The target is a structural protein from Solimonas fluminis.

Target sequence: MENALSALTLPRGLRNKNPGNLRPGSQWQGLASPPTDGQNYLVFVSDHYGLRAAALNLKNQQVKHGLRTVRAIITKYAPASDNNNTAAYIAAVAKRLGVGADAQIDMTSPATLERFLRAVVSHENGRGDYYDDGTYSRAVQAAL

Starting binder sequence: QQRYFELDDITDPDLRRQLIALHRMYVKYEEAKEDGDPAKTAAAKAAFERNFKQFAADYKAQQQ

Co-folded model of the target and the binder:
């Protein structure tokens, strides 16, 4: 198992168990020691904690900062000033949710938060479905 | 014995799907270990290793 896994070079987010590619700033449960990869990204001890942190960060854009749309949330999550293609990111997430970028969404809905989280993971790490349904639902529930 | 496969270097859709599936299997293996279920852990390990062997063979065949 470990020999076969060591032969795979995963994208940074998956390798760090930080599929949302969160940077230092906030305190999160389940951060590794050391909590960063030396490239200013967080490292978690398990995929559960990394997914939970991404879900909680996304939910808090609405709960703490009042952002109600895919455009508003992603503009803050991945701003163009950080060398992101924010417009493409917004379009990808909106398409995944089946809503317009400016439609109001409820990030306290488990279904909406999970779909948003899945879209973020797929965009941050390359298109793909990297976790099974149970792994996502457990992380989303832990973030609600 | 170690071979390095980078997800960004794999453009073939079927090989890419196999890599993503391998990642999901590894996550299930780690979850089974954390749960302390030796039967599930052994089954997940065997499934991963079998599928990795298939992936490595398919990847080698494509590189010819």
């Amino acid at each position: 198992m470990e020999n076969a896994l060591s032969a795979l070079t995963l994208p940074r987010g998956l390798r760090n168990k930080n599929p949302g590619n969160l940077r230092p700033g906030s305190q999160w449960q389940g951060l590794a020691s050391p909590p960063t990869d030396g490239q200013n990204y967080l490292v978690f001890v398990s995929d559960h904690y990394g997914l939970r942190a991404a879900a909680l960060n996304l939910k808090n854009q609405q709960v703490k900062h009042g952002l109600r749309t895919v455009r508003a949330i992603i503009t803050k999550y991945a701003p163009a000033s950080d060398n992101n293609n924010t417009a493409a990111y917004i379009a990808a997430v909106a398409k995944r949710l089946g809503v317009g970028a400016d439609a109001q969404i409820d990030m306290t809905s488990p279904a909406t938060l999970e779909r948003f989280l899945r879209a973020v993971v797929s965009h941050e790490n390359g298109r793909g479905d990297y976790y099974d349904d149970g792994t996502y639902s457990r992380a989303v529930q832990a973030a609600l | 014995q170690q071979r390095y496969f980078e997800l960004d270097d794999i453009t073939d859709p079927d090989l890419r799907r196999q890599l993503i599936a391998l990642h999901r299997m590894y996550v299930k293996y780690e979850e089974a270990k954390e749960d302390g279920d030796p039967a599930k852990t052994a089954a997940a390990k065997a499934a991963f290793e079998r599928n990795f062997k298939q992936f490595a063979a398919d990847y080698k065949a494509q590189q010819q």

All structures here were computed rather than measured, as was every verdict on whether a change helped, hurt or preserved binding.

## Design 1

With binder mutations Q2->P, R3->L and K45->N, the modelled interface improved, and this became the parent sequence. In the N-terminal loop, P2 gave up a glancing contact with target S6, and L3 only brushed target A7. On helix 2, N45 lay against target M1 as the lysine had. These small differences did not explain the gain.

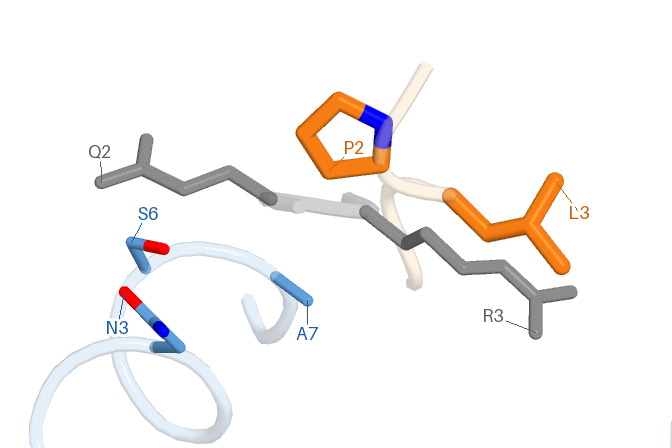
R3->L and Q2->P near target N3, S6 and A7, with old side chains gray, new ones orange and target residues blue. These views use one predicted model apiece and draw its polar contacts as dashes; the discussion ignores those that don't recur across predictions.

## Design 2

Y4->D, H23->F and Y26->I were predicted to diminish binding sharply, leaving no reliable placement for the binder. In the parent, Y4 had touched target A7, while on helix 1 Y26 covered target L5 and H23 sat among target L10, L14, Y130 and Y131. Losing both tyrosines may have removed too much nonpolar surface.

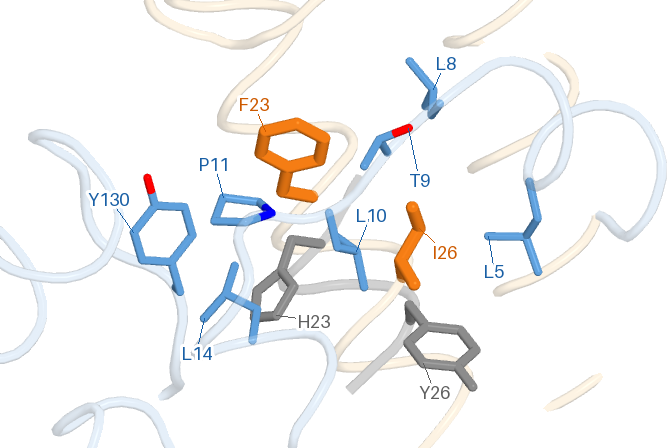
H23->F and Y26->I with target L5, L10, L14 and Y130.

## Design 3

L3->Q, L19->N and E49->L came out far behind in the prediction, with no dependable pose. L19 had rested against target L8, a poor partner for asparagine, and leucine could not reproduce E49's hydrogen bond to the target M1 backbone. Either loss could have mattered.

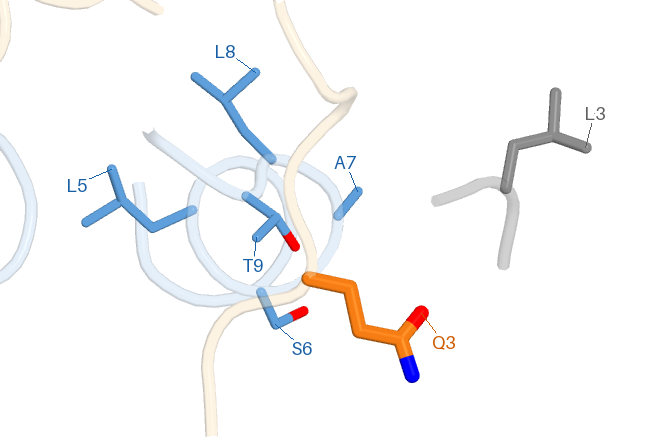
L3->Q laid onto the parent's pose, beside target S6, A7 and L8.

## Design 4

The predicted effect of Y4->L and E31->R was strongly negative, and the binder's position became uncertain. Besides replacing the ring against target A7, this pair reversed a charge on helix 1. E31 had hydrogen-bonded to target T135 and paired with target R138, which an arginine would probably repel.

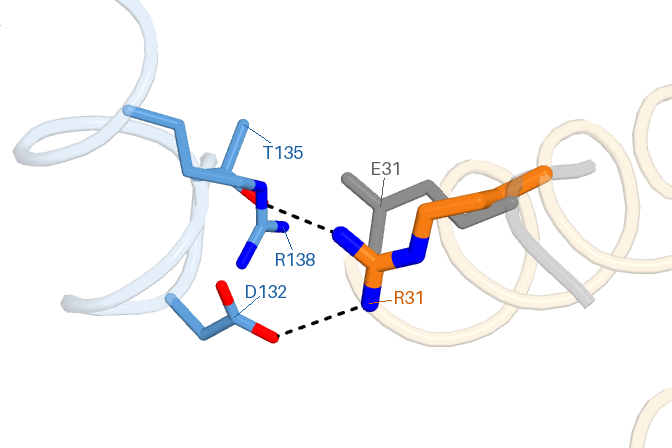
E31->R with target D132, T135 and R138.

## Design 5

E6->R, E30->K and E49->S were expected to reduce affinity greatly, and no trustworthy complex emerged. These glutamates had respectively touched target T9, formed a salt bridge with target K17 and bonded to the target M1 backbone. A lysine at 30 might suit the nearby target D47, but it would forfeit the bridge.

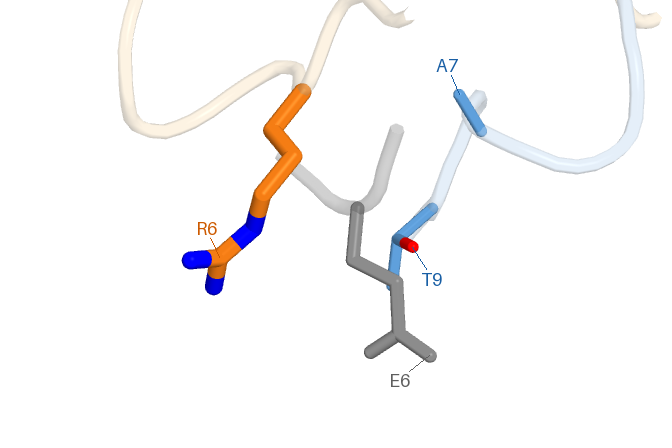
E6->R beside target A7 and T9.

## Design 6

Under F5->W, L19->M and F52->L, the modelled interface deteriorated badly. F5 had formed backbone hydrogen bonds with target A7 and T9, whereas W5 merely grazed that segment, perhaps because the bulkier ring displaced the loop. M19 lost its hold on target L8, and L52 moved from target A4 to L8. Other new contacts with that leucine did not compensate.

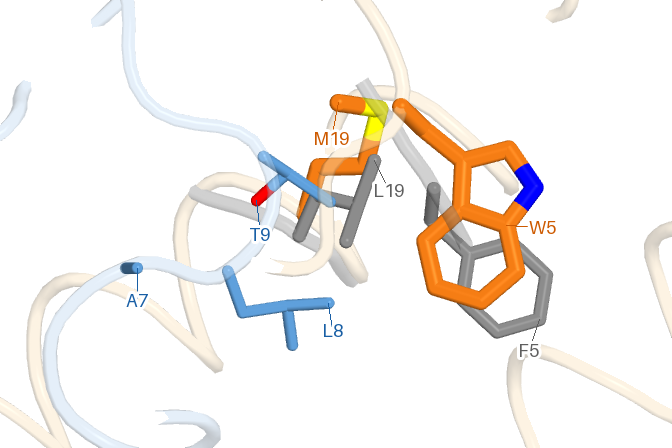
F5->W and L19->M with target A7, L8 and T9.

## Design 7

I20->F and H23->F, both on helix 1, left the binder far behind in the prediction. F20 kept target Y130 but lost D129. F23 could not make the histidine's hydrogen bond to the target Y130 backbone, though it reached target L8 and P11. The binder shifted, and loop residues F5, E6 and L7 lost contacts with target T9 and P11, which may have been the main cost.

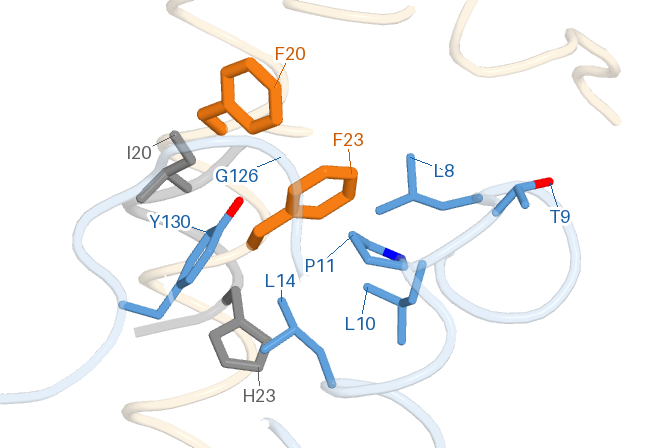
H23->F and I20->F with target L8, L10, P11, L14 and Y130.

## Design 8

E31->W and F48->E were predicted to diminish binding severely, and no convincing pose was found. F48 on helix 2 had covered target M1, A4 and L5, a nonpolar patch ill suited to a carboxylate. Tryptophan at 31 also removed the acid that had engaged target T135 and R138.

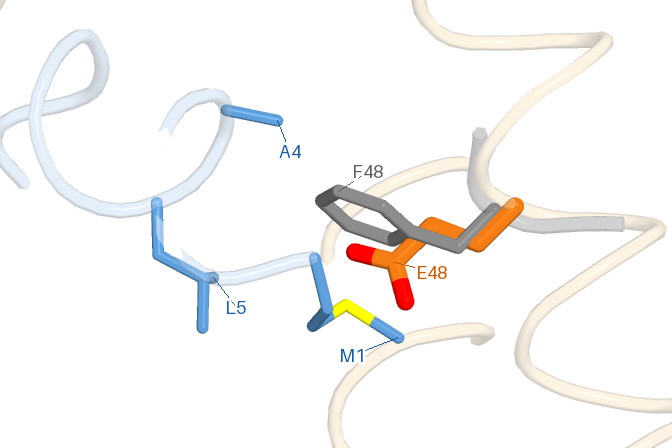
F48->E laid onto the parent's pose, with target M1, A4 and L5.

## Design 9

For Y26->H and E31->R, the predicted effect was negative. The smaller, more polar H26 no longer held target L5, and R31 put a positive charge beside target R138 in place of a salt bridge. Binder R24 and K28 also lost their bridges to target D132, so both nonpolar and charged contacts suffered.

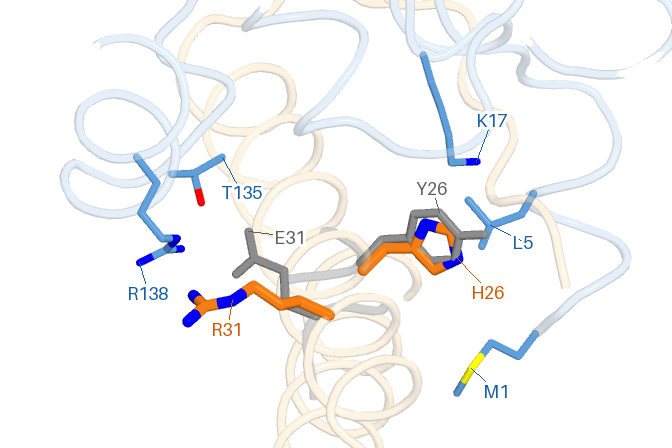
E31->R and Y26->H with target L5, T135 and R138.

## Design 10

F5->L, E31->L and F48->L were expected to reduce affinity steeply, and the binder could not be placed with confidence. Leucine offered less surface than F48 to target M1, A4 and L5, and none of E31's polar interactions. It could in principle have kept F5's backbone bonds, so that mutation's role was unclear.

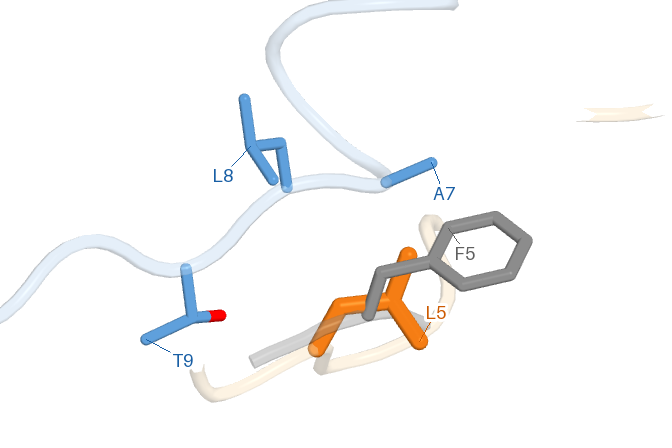
F5->L laid onto the parent's pose, beside target A7, L8 and T9.

## Design 11

The pair F5->L and K28->P fell far behind in the prediction, without a credible pose. K28 had formed a salt bridge with target D132. Proline removed that charge and probably distorted helix 1, although the change in the loop may also have contributed.

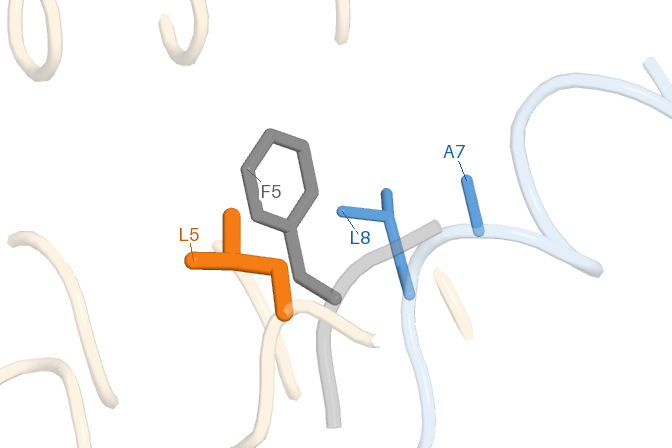
F5->L beside target A7 and L8.

## Design 12

L7->I, H23->F and Y29->F were predicted to boost binding, and this became the parent sequence. I7 left target T9 and P11 to skim target N125–R127 and Y130, while F29 stayed against target M1. F23 traded the histidine's hydrogen bond for a nonpolar seat among target L8, L10, P11, L14 and Y130.

The binder shifted, bringing Y26 onto target L10 and E34 into a salt bridge with target K17. E31 left target T135 and R138 and ended up near the like-charged D47. Since F23 had made the same contacts in design 7, its value apparently depended on the accompanying residues.

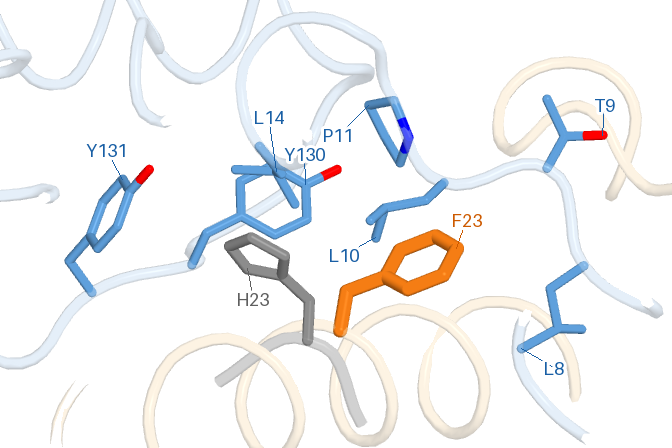
H23->F with target L8, L10, P11, L14 and Y130.

## Design 13

With F29->Y and E31->Q, the modelled interface improved, making this the parent sequence. The restored Y29 touched target M1 just as phenylalanine had. Q31 replaced an unfavorable pairing of acids with a hydrogen bond to target D47. That was the likelier source of the gain, though it was not tested alone.

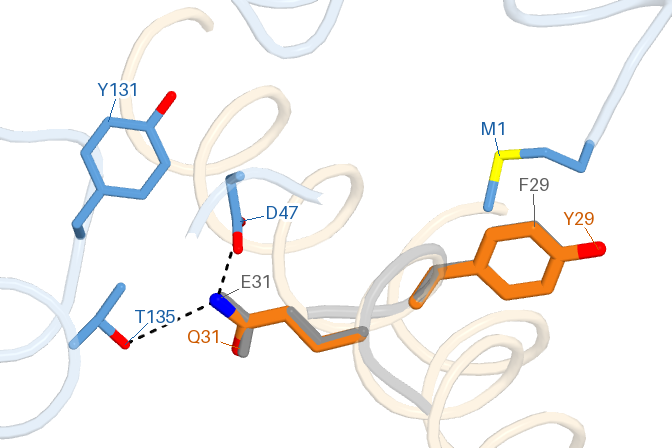
E31->Q and F29->Y with target M1, D47, Y131 and T135.

## Design 14

L3->G, R24->V and F48->Y had a strongly negative predicted effect. On helix 1, R24 had bonded to the backbone of target D129 and Y131 and bridged target D129 and D132, none of which valine could do. G3 lost the backbone bond to target A7, and Y4 lost its contacts with target L8 and T9. A new hydrogen bond from Y48 to the target A4 backbone did not make up the difference.

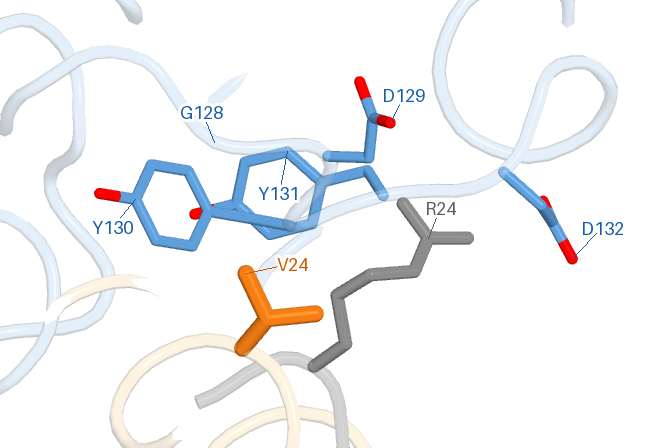
R24->V with target D129, Y130, Y131 and D132.

## Design 15

L22->W, Y26->W and N45->M came out well behind in the prediction, by a large margin. W22 made firmer contact with target L8, but W26 exchanged target L5 for T9, and M45 lost asparagine's hydrogen bond to the target M1 backbone. Binder L3 and Y4 lost their bonds to the target too, suggesting that the larger rings had displaced the loop.

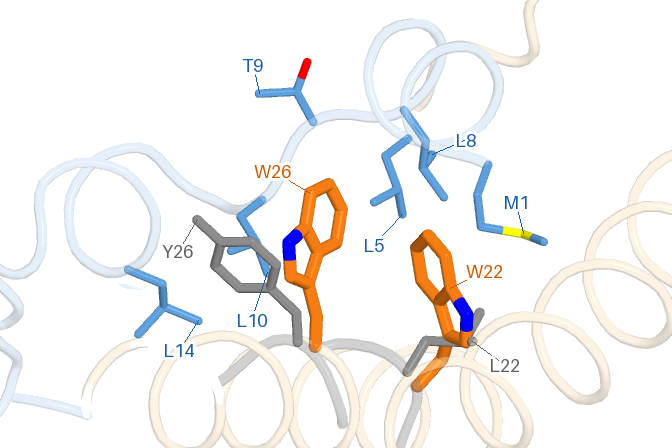
Y26->W and L22->W with target L5, L8, T9 and L10.

## Design 16

I10->L and I20->F were expected to reduce affinity. Loop position 10 made no lasting target contact with either side chain. F20 kept target G128 and Y130 and added R127, yet Y4 lost its hold on target L8 and T9. Any benefit from the ring was apparently outweighed by disturbance of the loop.

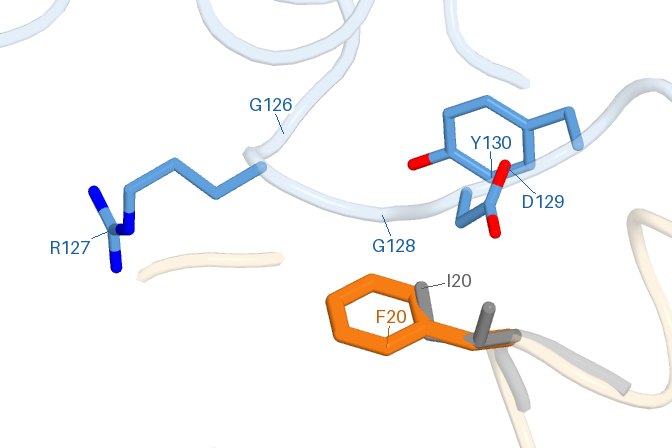
I20->F with target R127, G128 and Y130.

## Design 17

The modelled interface deteriorated markedly with F5->S, R16->D and F23->I. D16 turned a like-charge pairing with target R127 into a salt bridge, but the smaller I23 kept only target Y130, abandoning L10, P11 and L14. S5 lost a faint contact with target T9, and the binder shifted, breaking the bonds made by L3 and Y4. These losses probably outweighed the new bridge.

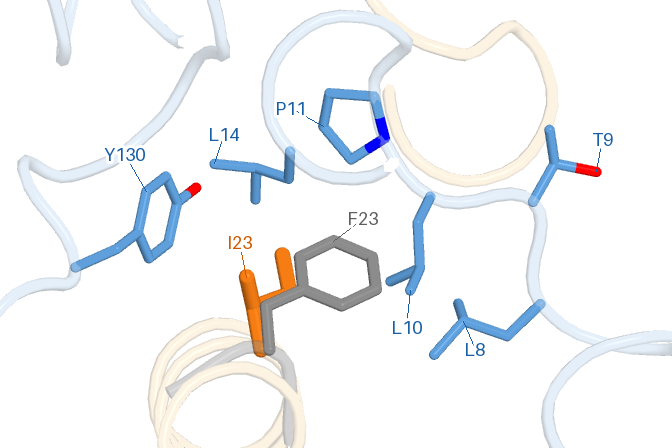
F23->I with target L10, P11, L14 and Y130.

## Design 18

Y4->D and I10->L were predicted to diminish binding greatly. Y4 had lain against target L8 and T9 and hydrogen-bonded to T9, whereas the short, charged D4 only skimmed target A7 and T9. Binder I20 also lost target Y130. As L10 of the binder again made no steady contact, the missing tyrosine was the more obvious cause.

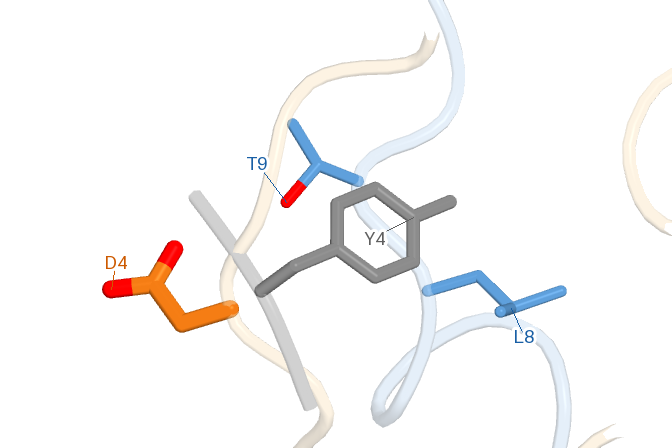
Y4->D beside target L8 and T9.

## The final design

Design 13 was the best overall and came out far ahead of the start in the prediction, with a confidently modelled interface. It carried Q2->P, R3->L, L7->I, H23->F, E31->Q and K45->N.

Final binder sequence: QPLYFEIDDITDPDLRRQLIALFRMYVKYEQAKEDGDPAKTAAANAAFERNFKQFAADYKAQQQ

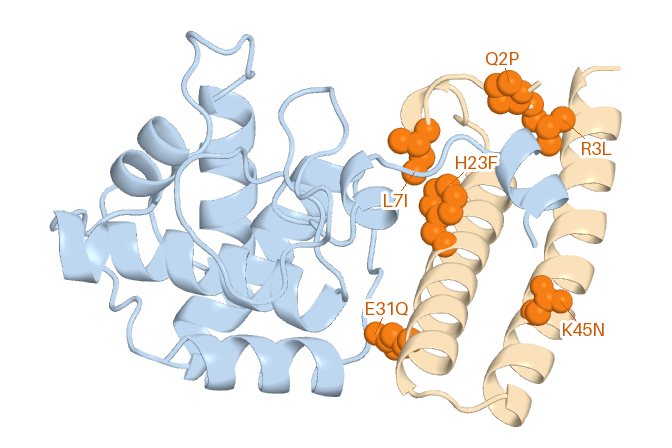
The final complex, with the target pale blue, the binder pale orange and side chains that differ from the start as orange spheres.

Although no mutation was tested alone, the predictions favored broad nonpolar cover of the target's N-terminal segment. In the final pose, binder F23 met target L10, P11, L14 and Y130, while Y26, Y29, F48, F52 and F55 covered target M1, A4, L5, L8 and L10. Aliphatic I20 and V27 lay against target Y130 and Y131. The binder's loop was held to target A7 and T9 by hydrogen bonds from L3 and Y4.

Around this core, the predictions favored matched polar partners: positive R24 and K28 for target D129 and D132, negative E30 and E34 for target K17, neutral Q31 for target D47, and hydrogen-bonding N45 and E49 for the target M1 backbone. They disfavored designs that shrank or charged the interface aromatics, stripped out these polar partners, put proline within helix 1, or added bulk at 5, 20, 22 or 26 at the expense of the loop's contacts.